Interviewer: The target is a bacterial DUF2203 family protein, with this sequence: MSNVFHINSRRTFSEDDARSLLPVVRRITDQAVRSSSEIQEQLRWVPKEEALYHRLTKQLESIIRTWASKISRLGCGPRGIWLVDFDAGNGWFSWRYGDDDLNFFTSNQISRGVASSAFEELLS

The starting minibinder is: SEERVTVRMTLDAPKLRLFKFYFAFTVENDPDPGAFEGVSLSITPEEEGEYRVEVILTPDQYERFRDMFKLFQ

The predicted pose of the binder on its target:
Amino acid sequence: MSNVFHINSRRTFSEDDARSLLPVVRRITDQAVRSSSEIQEQLRWVPKEEALYHRLTKQLESIIRTWASKISRLGCGPRGIWLVDFDAGNGWFSWRYGDDDLNFFTSNQISRGVASSAFEELLS
Amino acid sequence: SEERVTVRMTLDAPKLRLFKFYFAFTVENDPDPGAFEGVSLSITPEEEGEYRVEVILTPDQYERFRDMFKLFQ
């Protein structure tokens, strides 16, 4: 069940609220990035035939799921690796690992379409 | 005319599964339902359990995946 990931997904942030929470978001993300980097380094040297190789790729998935869960519990949107959005109502603040500060984007309607057959191919 | 970026990689089965998870995660969590319109994803089996993966997308779409793609390069 993925419902836990959405408990706080509808929180709206002022700029001050987002900036106050950003250090926590940075710390959570930094820990996930460090853990992922350590595993990626190990994967370079582990033979693909080894059971350890499979375990390490599953650990990478687990790190992302845990990161997304922690970000969601703060009321933020884990939009991609390692991208976090703070919903502001008529826009959003965005932060990506490595950024010094938040970026603000105004909400504009973009064409409404479901992801292409590429997404369906991925799910098959 | 629209500029497109092509990302190519060769992945084994465990990494392909991880790639599919990350790709789906990115698409499903974007609040704009049209954000990834026109993305092309091709997965072709190769010898010895390897898969050629090719993604064709716009520069803006690429930026949504940029850090994810680095995990596989």
């Amino acid at each position: 069940m993925s419902n836990v990931f959405h408990i706080n997904s509808r929180r709206t942030f002022s700029e001050d609220d987002a900036r106050s929470l950003l250090p926590v978001v940075r710390r959570i993300t930094d820990q996930a990035v460090r853990s992922s980097s350590e595993i990626q380094e190990q994967l370079r040297w582990v033979p693909k035939e080894e059971a350890l190789y499979h375990r390490l790729t599953k650990q990478l998935e687990s790190i992302i799921r845990t990161w997304a869960s922690k970000i969601s519990r703060l009321g933020c949107g884990p939009r991609g690796i390692w991208l976090v959005d703070f919903d502001a109502g008529n826009g959003w603040f965005s932060w990506r690992y490595g950024d010094d500060d938040l970026n603000f984007f105004t909400s504009n309607q973009i064409s409404r379409g479901v992801a292409s057959s590429a997404f369906e191919e991925l799910l098959s | 005319s629209e500029e497109r970026v092509t990302v190519r990689m060769t992945l084994d089965a465990p990494k392909l599964r991880l790639f599919k998870f990350y790709f789906a995660f990115t698409v499903e969590n974007d609040p704009d339902p049209g954000a990834f319109e026109g993305v092309s994803l091709s997965i072709t089996p190769e010898e010895e359990g390897e898969y050629r993966v090719e993604v064709i997308l716009t520069p803006d779409q690429y930026e949504r995946f940029r850090d994810m793609f680095k995990l596989f390069q």

Designer: All structures and binding outcomes here are computer predictions, not measurements.

Interviewer: The first trial is Phe23→Tyr, in the binder's first helix. What happens?

Designer: It comes out ahead in the prediction and becomes the incumbent. Phe23 rests against the target's Leu122, whereas Tyr23 has no stable partner on the target. The binder shifts position, but the contacts don't explain the gain.

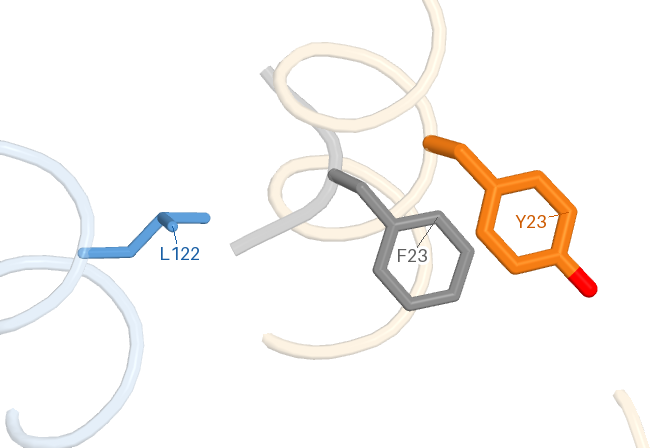
Phe23→Tyr beside target Leu122, with the old side chain gray, the new one orange and target residues blue. Only one of the repeated predictions is pictured each time, with dashes for its possible hydrogen bonds; the description keeps to bonds found in a majority of the models.

Interviewer: And Lys15→Thr, in the same helix?

Designer: The modelled interaction gets much weaker. Lys15 lies against the target's Tyr53, and with threonine the binder has no reliable placement. A short, branched side chain may lack the reach, or suit the helix less well.

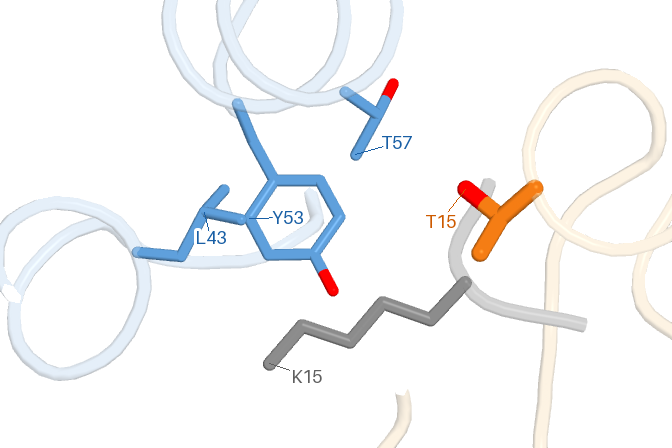
Lys15→Thr with target Leu43, Tyr53 and Thr57.

Interviewer: What about Leu71→Gly, in the second helix?

Designer: That falls behind in the prediction. Leu71 touches the target's Ile81 and hydrogen-bonds through its backbone to the target's Gln40. Glycine keeps neither contact, and binder Tyr22 loses its hydrogen bond to the backbone of target Leu60. New packing by binder Arg17 and Phe25 apparently cannot make up for this.

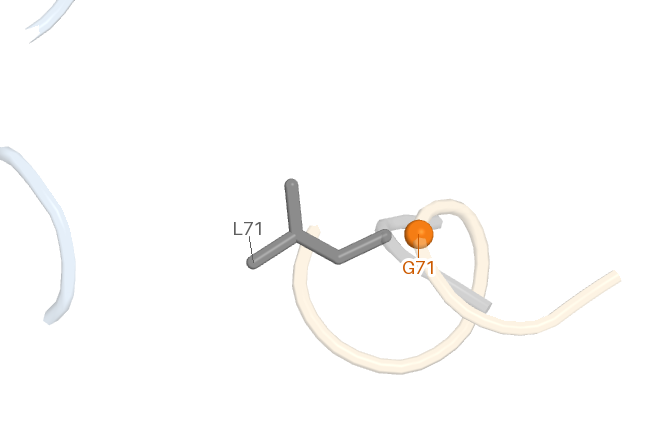
Leu71→Gly, with the old binder overlaid on the new pose.

Interviewer: How does Arg66→Lys do, also in that helix?

Designer: The modelled interface deteriorates. Arg66 sits near the target's Arg96, another positive charge, while lysine makes no lasting contact. Separating like charges might be expected to help, so the contacts leave this loss unexplained.

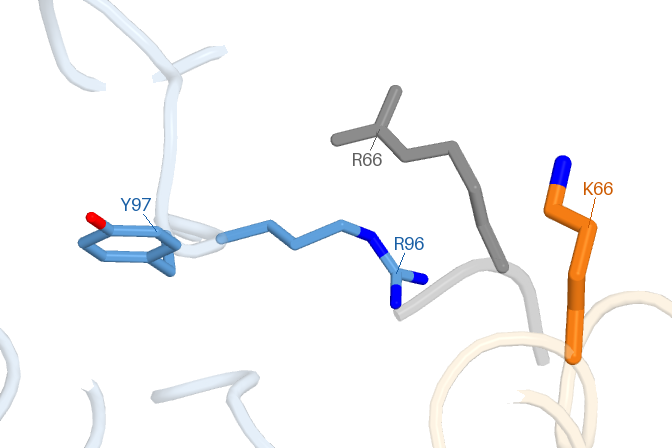
Arg66→Lys with target Arg96 and Tyr97.

Interviewer: Back in the first helix, what does Thr26→Asn do?

Designer: The modelled interaction gets stronger, making this the incumbent. Thr26 only grazes the target's Arg79, but Asn26 hydrogen-bonds to the backbone of target Ile81, a pairing that suits its amide and plausibly explains the gain. As the binder resettles, its Asp67 also meets Ile81, while its Tyr22 gives up the bond to target Leu60.

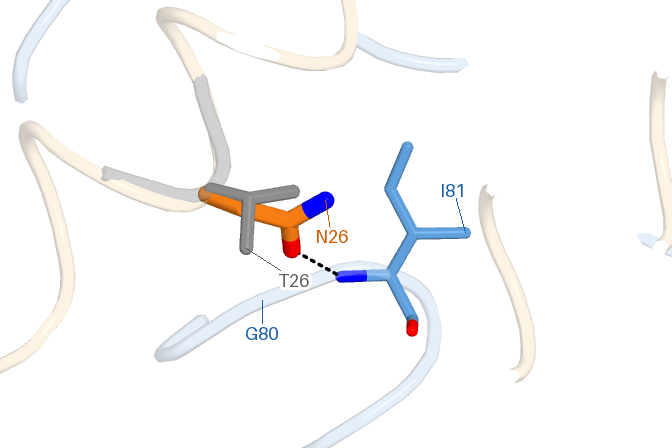
Thr26→Asn with target Gly80 and Ile81, the old binder overlaid on the new pose.

Interviewer: And Glu28→Ile, further along that helix?

Designer: It comes out behind in the prediction. Glu28 touches the target's Val4 and Phe119, and isoleucine retains only Phe119. The lost contact may matter, and extra hydrophobicity brings no evident reward.

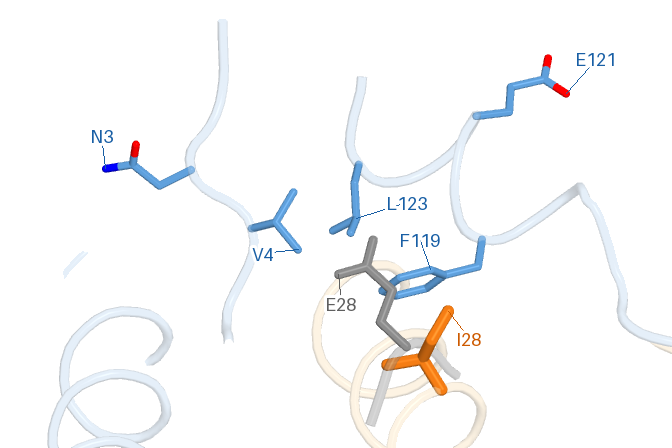
Glu28→Ile with target Asn3, Val4, Phe119, Glu121 and Leu123.

Interviewer: What about Phe36→Leu, in a binder loop?

Designer: The modelled interface deteriorates sharply. Neither residue holds a contact with the target, yet the binder moves and its Phe25 comes away from the target's Ile64. Perhaps the ring supports the binding helix from within the fold.

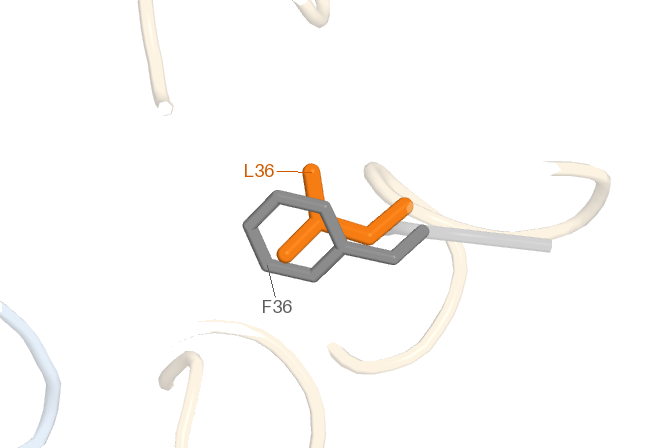
Phe36→Leu, with the old binder overlaid on the new pose.

Interviewer: And Thr58→Phe, in another loop?

Designer: It lands far behind in the prediction. Thr58 has no regular target partner, but phenylalanine leaves the docking uncertain. A bulky ring might disturb the loop leading into the second helix, though the contacts cannot tell us.

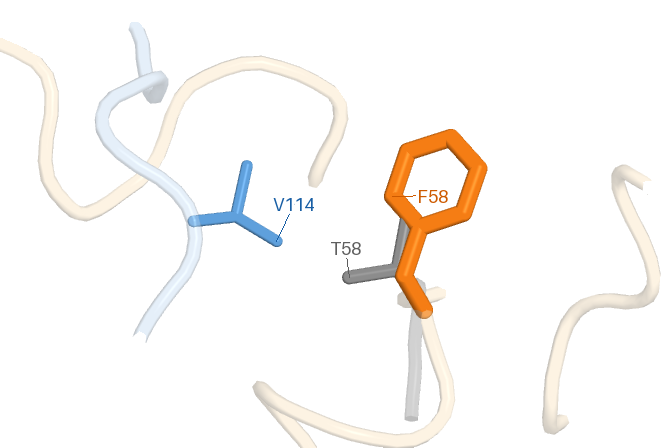
Thr58→Phe with target Val114, the variant overlaid on the earlier pose.

Interviewer: What comes of Asp30→Glu, just after the first helix?

Designer: The modelled interface improves, and the swap joins the incumbent. Asp30 hardly reaches the target's Arg79, whereas Glu30 forms a salt bridge with it in an adjusted pose. The extra methylene probably brings the same negative charge within range.

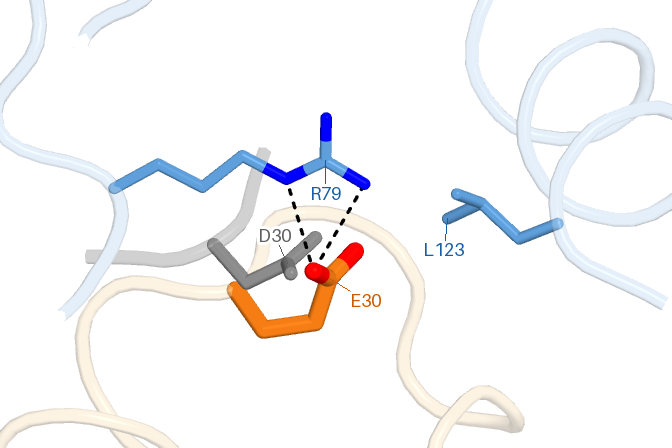
Asp30→Glu with target Arg79 and Leu123.

Interviewer: How about Ala13→Glu, early in the first helix?

Designer: The prediction is about level, so alanine stays. Neither side chain engages the target consistently, which probably leaves the added charge with little to do.

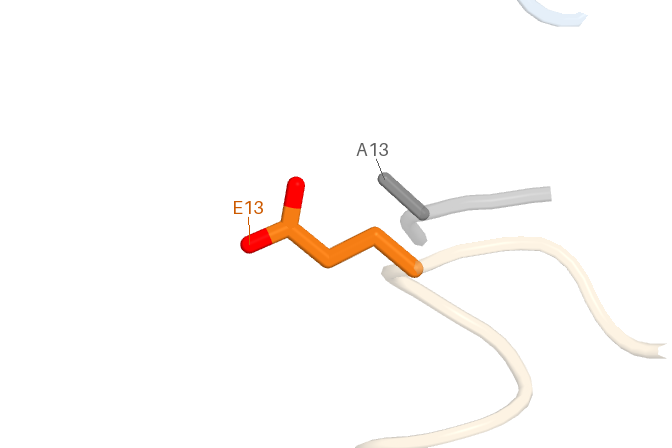
Ala13→Glu in the binder's first helix.

Interviewer: And Glu50→Gln, in the third strand?

Designer: The modelled interaction weakens greatly. Glu50 makes a salt bridge with the target's Lys48, which glutamine merely brushes. The two side chains are nearly the same size, so the missing charge is the likely cause.

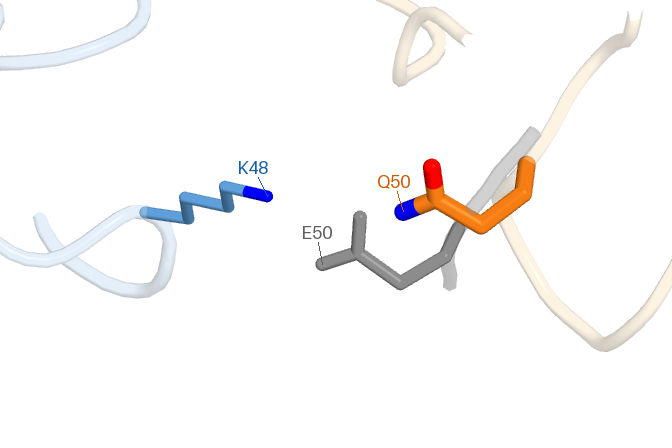
Glu50→Gln with target Lys48.

Interviewer: What does Phe72→Leu do, at the end of the second helix?

Designer: It comes out far ahead in the prediction and takes over as the incumbent. Phe72 has no steady hold on the target, and Leu72 only skims the target's Gln40. However, binder Lys70 gains a backbone hydrogen bond to Gln40 and binder Leu71 meets target Trp82, while binder Asp67 leaves target Ile81. The smaller side chain may let this end of the helix seat better.

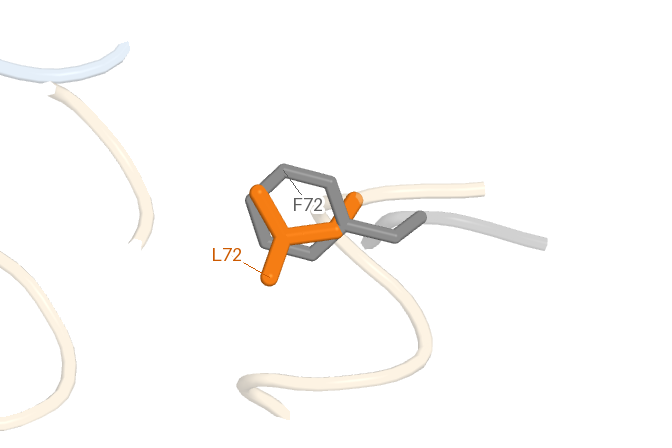
Phe72→Leu in the binder's second helix.

Interviewer: And Glu28→Val, in the first helix?

Designer: The modelled interaction is essentially unchanged, so glutamate remains. In this incumbent Glu28 touches the target's Ala118. Valine touches the target's Phe119 instead, and binder Arg64 nears the like-charged target Arg96. As with isoleucine, placing a hydrophobic group against Phe119 offers no advantage.

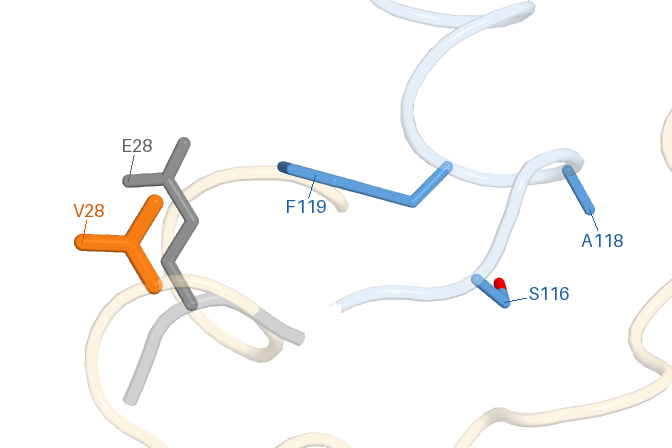
Glu28→Val with target Ser116, Ala118 and Phe119.

Interviewer: What about Phe25→Tyr, in the same helix?

Designer: The modelled interface deteriorates badly. Phe25 nestles among the target's Ile64, Trp67, Ala68, Gly80 and Ile81, while tyrosine ends up against the target's Arg79 and Phe119. The binder moves, gaining contacts through its Lys15 and Asp67, but its Asp12 and Pro14 lose their links to target Tyr53, and its Phe21 leaves target Glu61. The largely nonpolar pocket probably cannot accommodate a hydroxyl.

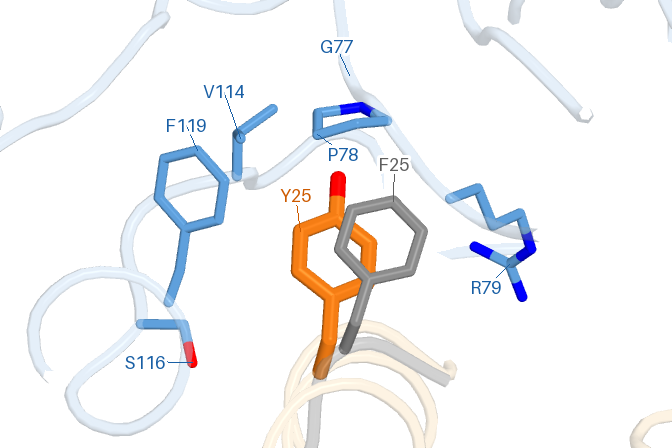
Phe25→Tyr with target Gly77, Pro78, Arg79, Val114, Ser116 and Phe119, the old binder overlaid on the new pose.

Interviewer: And Tyr22→Gln, a helical turn earlier?

Designer: The modelled interaction gets weaker. Both residues lie against the target's Ile64 and Ile81, and the variant even adds packing elsewhere, on the target's Leu122 and Ile64. A broad ring presumably covers two isoleucines better than a slim, polar side chain.

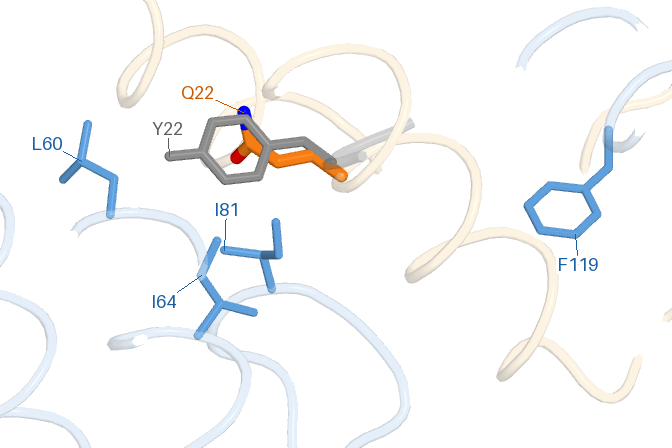
Tyr22→Gln with target Leu60, Ile64, Ile81 and Phe119.

Interviewer: How does Tyr23→Asn fare, next door?

Designer: It drops far behind in the prediction. Neither residue keeps a target contact, but the binder shifts. Its Tyr22 leaves target Ile64 and its Asn26 loses the bond to target Ile81, although its Asp67 regains contact there. An aromatic ring at 23 may help hold the helix in place, though that doesn't explain tyrosine's lead over phenylalanine.

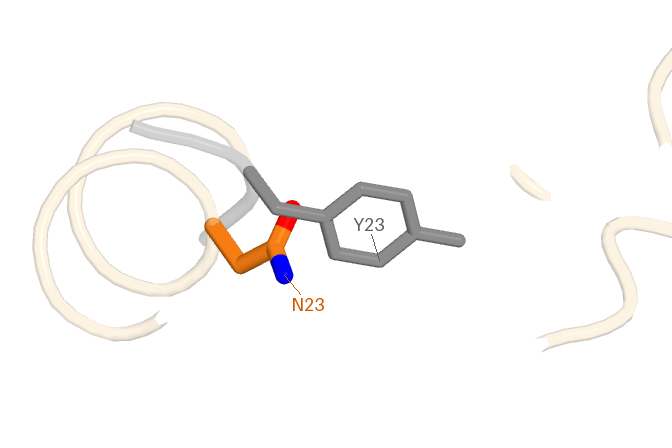
Tyr23→Asn, with the old binder overlaid on the new pose.

Interviewer: Which design is best overall?

Designer: The one carrying Phe23→Tyr/Thr26→Asn/Asp30→Glu/Phe72→Leu. It is far ahead of the start in the prediction, with a confidently modelled interface. Its sequence is: SEERVTVRMTLDAPKLRLFKFYYAFNVENEPDPGAFEGVSLSITPEEEGEYRVEVILTPDQYERFRDMFKLLQ

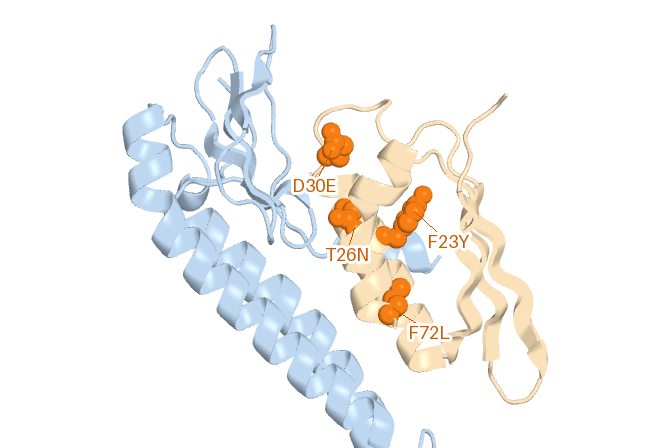
The final complex, with the target pale blue, the binder pale orange and the changed side chains as orange spheres.

Interviewer: What does this target want from a binder?

Designer: The predictions favor a nonpolar helix face, with binder Phe25 in the pocket around target Ile64, Trp67 and Ile81, and an aromatic ring at binder position 22 beside it. Binder Leu18 and Phe21 extend that face, though no trial tests them. On the second helix, the preference is for Leu71 against target Ile81 and Trp82, followed by leucine rather than phenylalanine at 72.

Around that core, the predictions favor well-matched polar groups: binder Asn26 for the backbone of target Ile81, Glu30 for target Arg79, and Glu50 for target Lys48. They also favor keeping the binder's Lys15, Arg66, Tyr23, Phe36 and Thr58, even though the last three make no stable target contact.

The changes to avoid, by these predictions, are a hydroxyl on the ring at 25, loss of the charge at 50, glycine at 71, a bulky ring at 58 and smaller residues at 23 or 36. Hydrophobic swaps at 28 bring no predicted benefit.